The target is a NusG-like N-terminal domain-containing protein from Aurantimonadaceae.

Target sequence: MIYGAGAEWFAVRTNPRCEDRAIVTLGARGFEAYLPKGRKLIVHHRTKKTIERTFPLLVGYVFLMMPSDPARRHWGLVRECHGVKGVLGVDGTPKALPFDEVEALQLAETENRLRFESARRQRASGRHGFKEGDDARIATGPFSGFVGQVVDADSRKAIRLLISVFGGMNEVSVPVDALDRVA

Starting binder sequence: MDNEYEFLLKMYKKYKKKLDKLLESDDDDDDDDDDEIYSLAFQIIVYRMLLKYFGPNAYFFPNFQ

Predicted structure:
Amino acid sequence: MIYGAGAEWFAVRTNPRCEDRAIVTLGARGFEAYLPKGRKLIVHHRTKKTIERTFPLLVGYVFLMMPSDPARRHWGLVRECHGVKGVLGVDGTPKALPFDEVEALQLAETENRLRFESARRQRASGRHGFKEGDDARIATGPFSGFVGQVVDADSRKAIRLLISVFGGMNEVSVPVDALDRVA
Amino acid sequence: MDNEYEFLLKMYKKYKKKLDKLLESDDDDDDDDDDEIYSLAFQIIVYRMLLKYFGPNAYFFPNFQ
Repeated sequence: MIYGAGAEWFAVRTNPRCEDRAIVTLGARGFEAYLPKGRKLIVHHRTKKTIERTFPLLVGYVFLMMPSDPARRHWGLVRECHGVKGVLGVDGTPKALPFDEVEALQLAETENRLRFESARRQRASGRHGFKEGDDARIATGPFSGFVGQVVDADSRKAIRLLISVFGGMNEVSVPVDALDRVA
Repeated sequence: MDNEYEFLLKMYKKYKKKLDKLLESDDDDDDDDDDEIYSLAFQIIVYRMLLKYFGPNAYFFPNFQ
């Protein structure tokens, strides 16, 4: 009943820079809302102290779980939450998102795969070695675990991969440091 | 007044332009680049998906019930 049969995700538009506020106020009303965040470890050069910095992966929206039965969707309570501007929909009605990748993002965050390390990696002068047509596996970030085919490798900072995500094949730019070669 | 499709399209174009500029830069501050690349790439995909799924009739409901 919680899974598959009982709930769907919606996109809630927030007031500017109110994503965290909306998460708090929605949560206080008993709603499950989710804002994907990355985490970066930084070593402060003066104190040598490790500082963890979080940053949002999505600006202007938070994801909101609601019952699949429209009669049980208490939108009035959502509207009362501070930081909430509205809910994305069509033709006068809020509309559920067509995908369940929100739960995959939640899992990735729980498994610490949205983490970025502040480490200087050796970047080979010039070339990363990937070529169009290669297969690559994404090891870190919001798309970790996906395997895709390289469709553009001209940039030395990032590789454009074709992966199956959000209900279809999508081209995604991925930092070279986040890719593993597929043997 | 404000069409949500136009908002989504504006945000998509903004972040795509930012990513394109970032990838053309020779800036060697790669720690900041990686997390910025990921954040931009994620937002571009989400906005593109929202544009495709909801289409030109996309609407947000400030006064919904």

All structures and outcomes described here are computational predictions, not laboratory measurements.

## Design 1: Position 33

Mutating binder aspartate 33 to arginine leaves predicted affinity about the same. Asp33 forms a salt bridge with target Lys157, whereas arginine only rests against that lysine and brings its positive charge near target Arg123. The salt bridge appears dispensable, and the starting design remains the current lead.

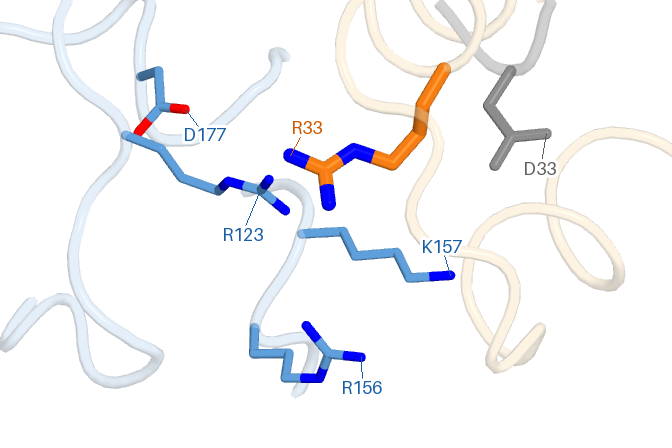
Binder aspartate 33 (gray) to arginine (orange), with target Arg123, Arg156, Lys157 and Asp177 (blue). Dashes in these pictures mark polar contacts in a single prediction; a bond that most other predictions lack is treated as absent in the text.

## Design 2: Positions 4, 8, 30 and 53

Changing binder glutamate 4 to arginine, leucine 8 to isoleucine, aspartate 30 to asparagine and tyrosine 53 to glutamate is predicted to destabilize the complex severely. In the current lead, Glu4 pairs with target Arg13, Leu8 touches target Tyr61, and Tyr53 lies against target Lys95 and Pro98. The mutant cannot be placed reliably, so its contacts are unknown and no single mutation can be blamed.

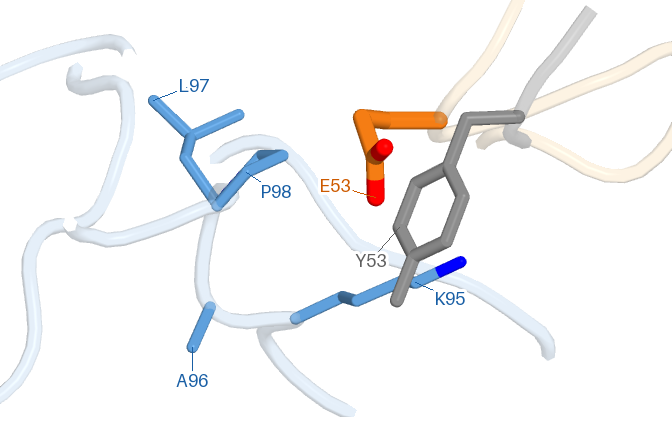
Binder tyrosine 53 to glutamate, with target Lys95, Ala96, Leu97 and Pro98.

## Design 3: Position 38

With binder tyrosine 38 mutated to phenylalanine, predicted affinity hardly moves. The ring stays among target Phe116, Pro142 and Pro175, but without its hydroxyl it cannot hydrogen-bond to the backbone of target Thr140. That bond seems to contribute little.

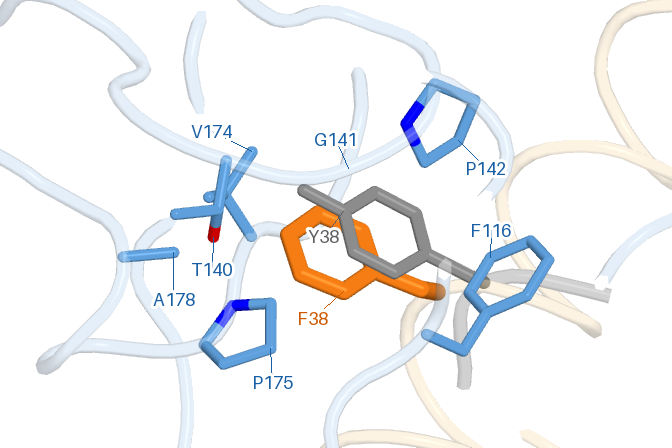
Binder tyrosine 38 to phenylalanine, with target residues including Phe116, Thr140, Pro142 and Pro175.

## Design 4: Positions 4, 54, 60 and 64

Together, binder glutamate 4 to arginine, phenylalanine 54 to alanine, phenylalanine 60 to methionine and phenylalanine 64 to arginine have no clear effect on predicted affinity. Arg4 loses the salt bridge to target Arg13, and Ala54 only grazes target Leu88 to Val90. Met60 still meets target Lys85, while Arg64 lets go of target Trp75 and Arg79.

New contacts elsewhere, including a salt bridge from binder Glu36 to target Lys40, may compensate. Arg4 is tolerated here, so it probably does not explain design 2 alone.

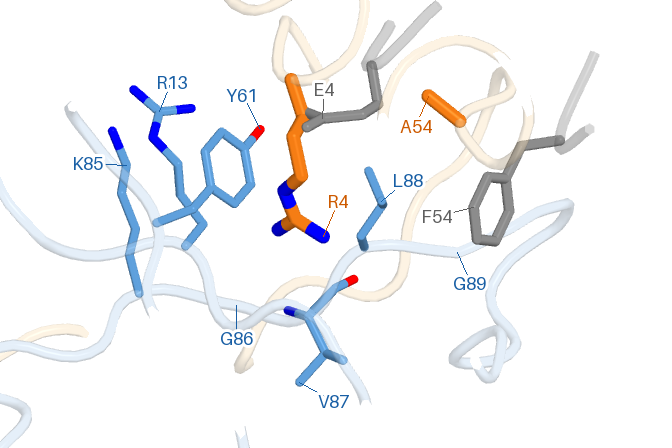
Binder phenylalanine 54 to alanine and glutamate 4 to arginine, with target residues including Arg13, Tyr61 and Leu88.

## Design 5: Position 22

Binder leucine 22 to valine, in the first helix, is neutral for predicted affinity. Both residues hydrogen-bond to target Lys157 through their backbone, which may be why shortening the side chain matters little.

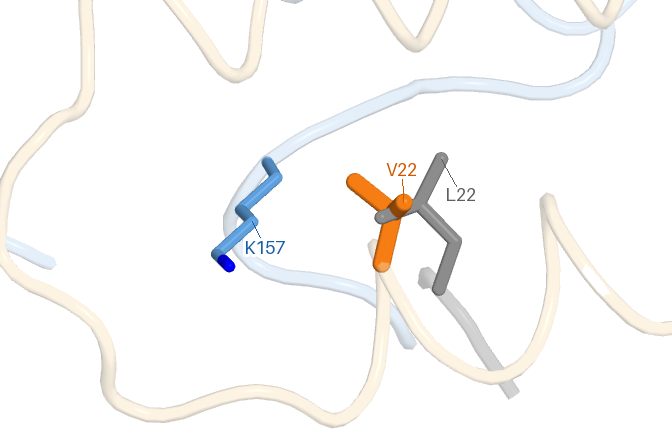
Binder leucine 22 to valine, with target Lys157.

## Design 6: Positions 15, 30, 43 and 61

Predicted affinity decreases when the binder takes tyrosine 15 to leucine, aspartate 30 to glutamine, glutamine 43 to tryptophan and phenylalanine 61 to glutamine. Positions 15 and 30 make little contact before or after. Trp43 shifts from target Leu58 and Val59 toward Phe55. Gln61 keeps the backbone pairing with target Val87 but loses the ring's contacts with target Gly89, Thr93 and Pro94. Either rearrangement could be costly, though neither is tested alone.

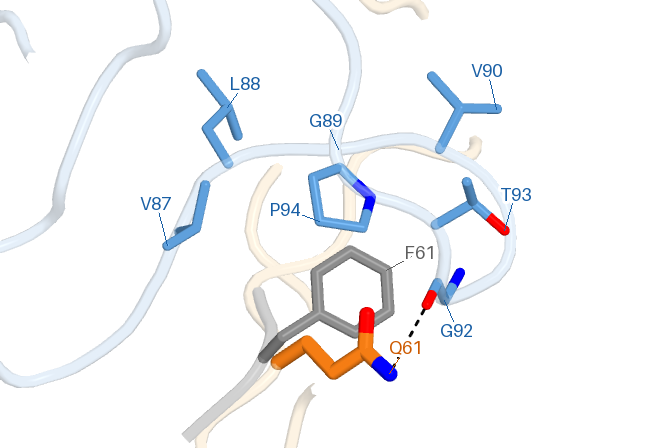
Binder phenylalanine 61 to glutamine, with target residues including Val87, Gly92, Thr93 and Pro94.

## Design 7: Position 46

Mutating binder valine 46 to leucine is predicted to stabilize the complex. From the second helix, valine reaches only target Leu58, while leucine also meets target Leu57, Leu105 and Phe166. The longer side chain probably fills this hydrophobic pocket more completely, shielding more of it from water. This design becomes the current lead.

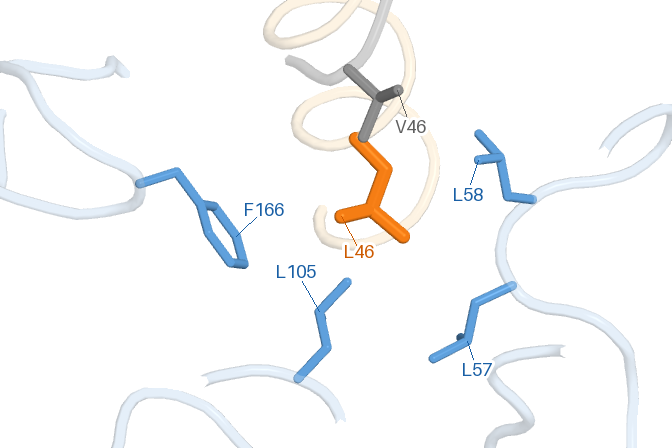
Binder valine 46 to leucine, with target Leu57, Leu58, Leu105 and Phe166.

## Design 8: Position 52

Binder lysine 52 to glycine makes no appreciable difference to predicted affinity. The lysine only brushes target Met169 and Asn170, so removing its side chain presumably gives up little. Lys52 stays in the current lead.

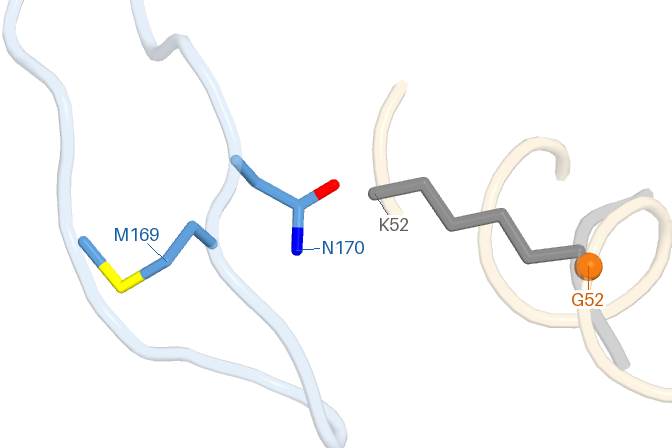
Binder lysine 52 to glycine, with target Met169 and Asn170.

## Design 9: Position 54

Predicted affinity holds steady with binder phenylalanine 54 changed to tyrosine. The ring still lies against target Leu88 and Leu97, and tyrosine adds a hydrogen bond to the backbone of target Lys95. Such a bond may merely replace one with water, yielding no net gain.

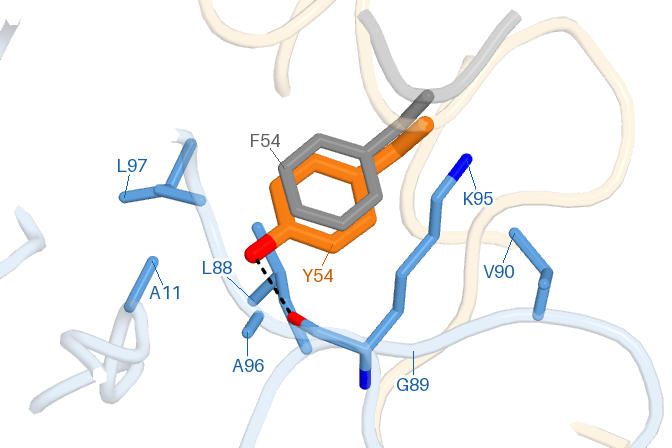
Binder phenylalanine 54 to tyrosine, with target residues including Leu88, Lys95 and Leu97.

## Design 10: Position 43

Changing binder glutamine 43 to arginine leaves the predicted stability of the complex essentially unchanged. Both residues touch target Leu57 and hydrogen-bond to the backbone of target Pro56, so these long, polar side chains seem to do the same job. Arginine's extra contact with target Phe55 brings no evident benefit.

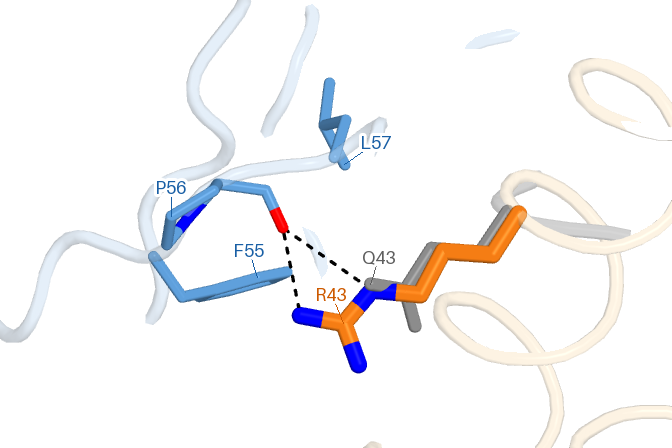
Binder glutamine 43 to arginine, with target Phe55, Pro56 and Leu57.

## Design 11: Position 53

Binder tyrosine 53 to threonine increases predicted affinity. Tyrosine spreads across target Lys95 to Pro98, while threonine keeps just the contact with Leu97 and its own backbone hydrogen bond to Lys95. A smaller residue may let the helix settle differently, as binder Leu23 now reaches target Ser155 and Ala158, but the local contacts do not explain the gain. Thr53 joins Leu46 in the current lead.

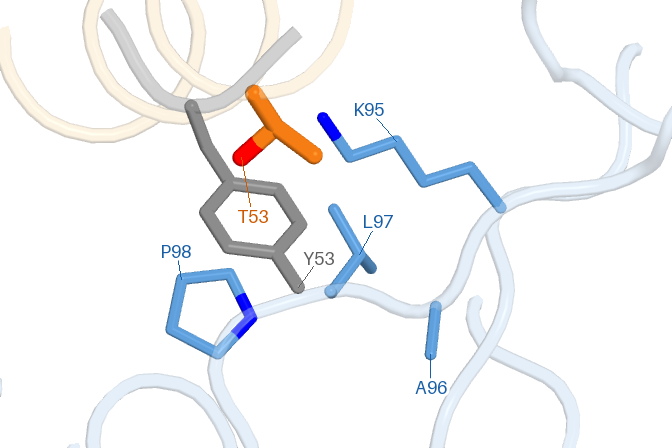
Binder tyrosine 53 to threonine, with target Lys95, Ala96, Leu97 and Pro98.

## Design 12: Position 64

Near the binder's C-terminus, phenylalanine 64 to tyrosine has little effect on predicted affinity. Phenylalanine touches target Trp75 and Pro94, whereas tyrosine finds no lasting partner. As in design 4, this position's contacts appear optional.

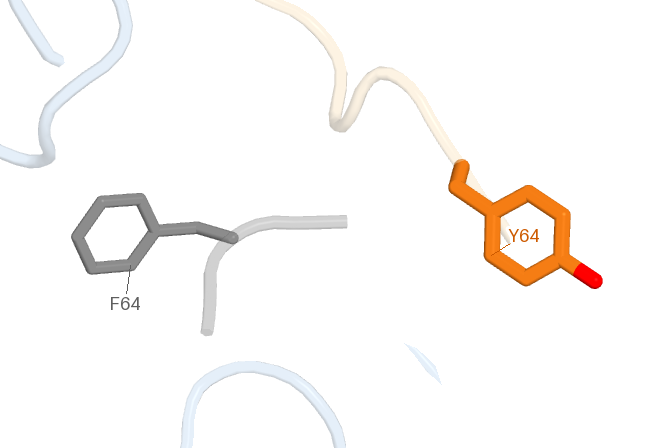
Binder phenylalanine 64 to tyrosine, with the old binder overlaid on the new pose and no target residue near enough to draw.

## Design 13: Position 22

Mutating binder leucine 22 to tryptophan gives about the same predicted affinity. The backbone hydrogen bond to target Lys157 persists, and tryptophan now also leans on that lysine, while neighboring binder Leu23 loses its target contacts. With valine also tolerated, side-chain size seems unimportant here.

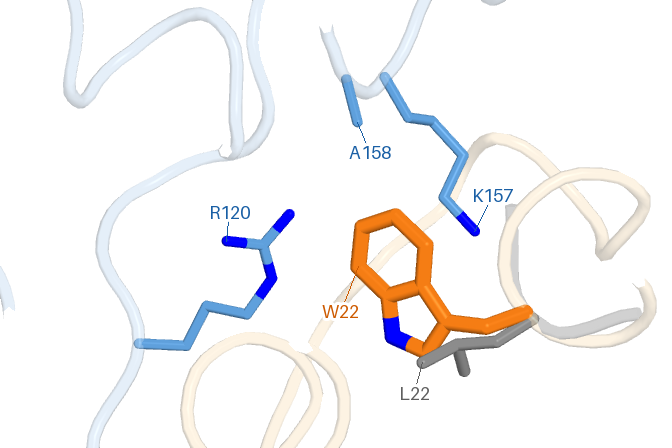
Binder leucine 22 to tryptophan, with target Arg120, Lys157 and Ala158.

## Design 14: Positions 38, 59, 62 and 65

Combining binder tyrosine 38 to leucine, tyrosine 59 to glutamine, proline 62 to aspartate and glutamine 65 to asparagine is predicted to stabilize the complex. Leu38 gives up target Phe116 and Gly141 to Phe143, keeps Pro175 and adds Ser118. Gln59 preserves the backbone pairing with target Gly89, and positions 62 and 65 make little or no contact before or after.

Nearby, binder Asp35 gains a hydrogen bond to the backbone of target Ser118, and binder Ile37 and Phe42 reach target Ala158 and Leu105, respectively. The helix may be seated better, but no mutation can be credited alone. All four enter the current lead.

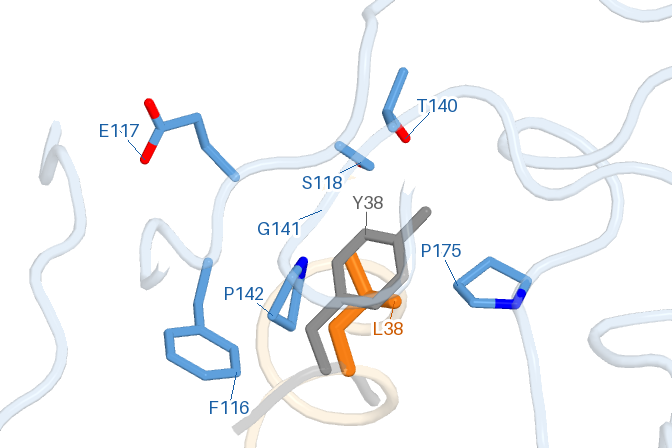
Binder tyrosine 38 to leucine, with target residues including Phe116, Ser118, Pro142 and Pro175.

## Design 15: Position 50

With binder leucine 50 changed to phenylalanine, predicted affinity decreases. Leucine sits among target Leu58, Tyr61 and Leu97, and phenylalanine additionally reaches target Ala11, Phe63 and Leu88. However, binder Tyr47 loses its contact with target Tyr61, and binder Met49 leaves target Pro98. The ring may crowd the site and displace its neighbors, so Leu50 is retained.

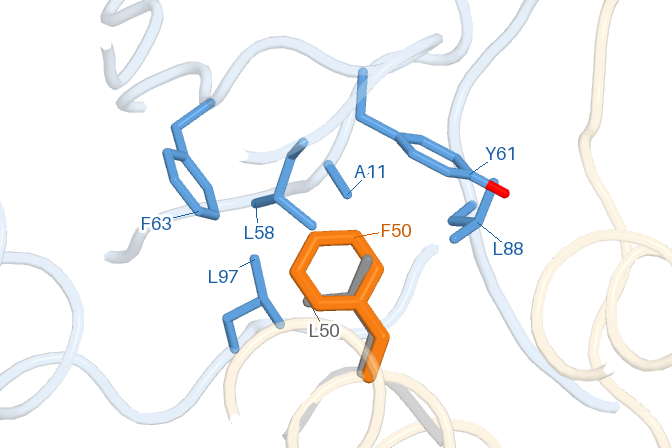
Binder leucine 50 to phenylalanine, with target Ala11, Leu58, Tyr61, Phe63, Leu88 and Leu97.

## What the predictions favor

Design 14 is the best overall, with a confidently modelled interface and much higher predicted affinity than the start. It carries Leu38, Leu46, Thr53, Gln59, Asp62 and Asn65.

Final binder sequence: MDNEYEFLLKMYKKYKKKLDKLLESDDDDDDDDDDEILSLAFQIILYRMLLKTFGPNAQFFDNFN

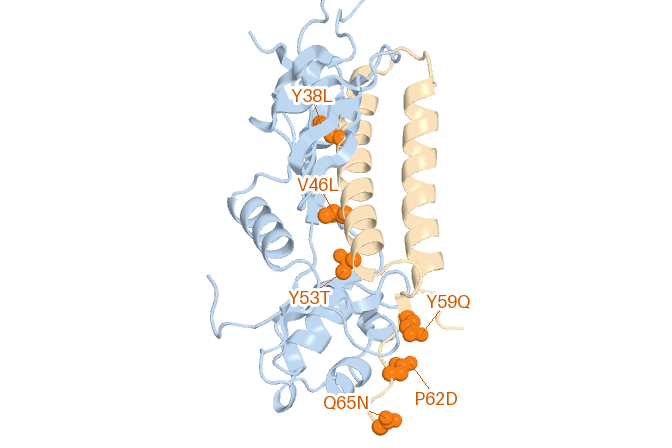
The final complex, with the target in pale blue, the binder in pale orange and mutated side chains as orange spheres.

The predictions favor a hydrophobic face on the binder's second helix. Phe42, Ile45, Leu46 and Leu50 cover a target surface that includes Leu57, Leu58, Tyr61, Leu97, Phe143 and Phe166. Fit appears to matter more than bulk: leucine is preferred to valine at 46 and to phenylalanine at 50, and threonine to tyrosine at 53. Leucine at 38 is supported only as part of a combination.

Around this core, binder position 43 accepts glutamine or arginine to hydrogen-bond with the target backbone, and binder residues 59 and 61 pair through their backbones with target Gly89 and Val87. Binder positions 22, 33, 52 and 64 tolerate the substitutions tried, and an extra hydroxyl at 54 offers no predicted gain.

The clearest thing to avoid is a bulky ring at binder position 50. Glutamate at 53, tryptophan at 43 and glutamine at 61 also warrant caution, although each appears only within a group of mutations predicted to destabilize the complex.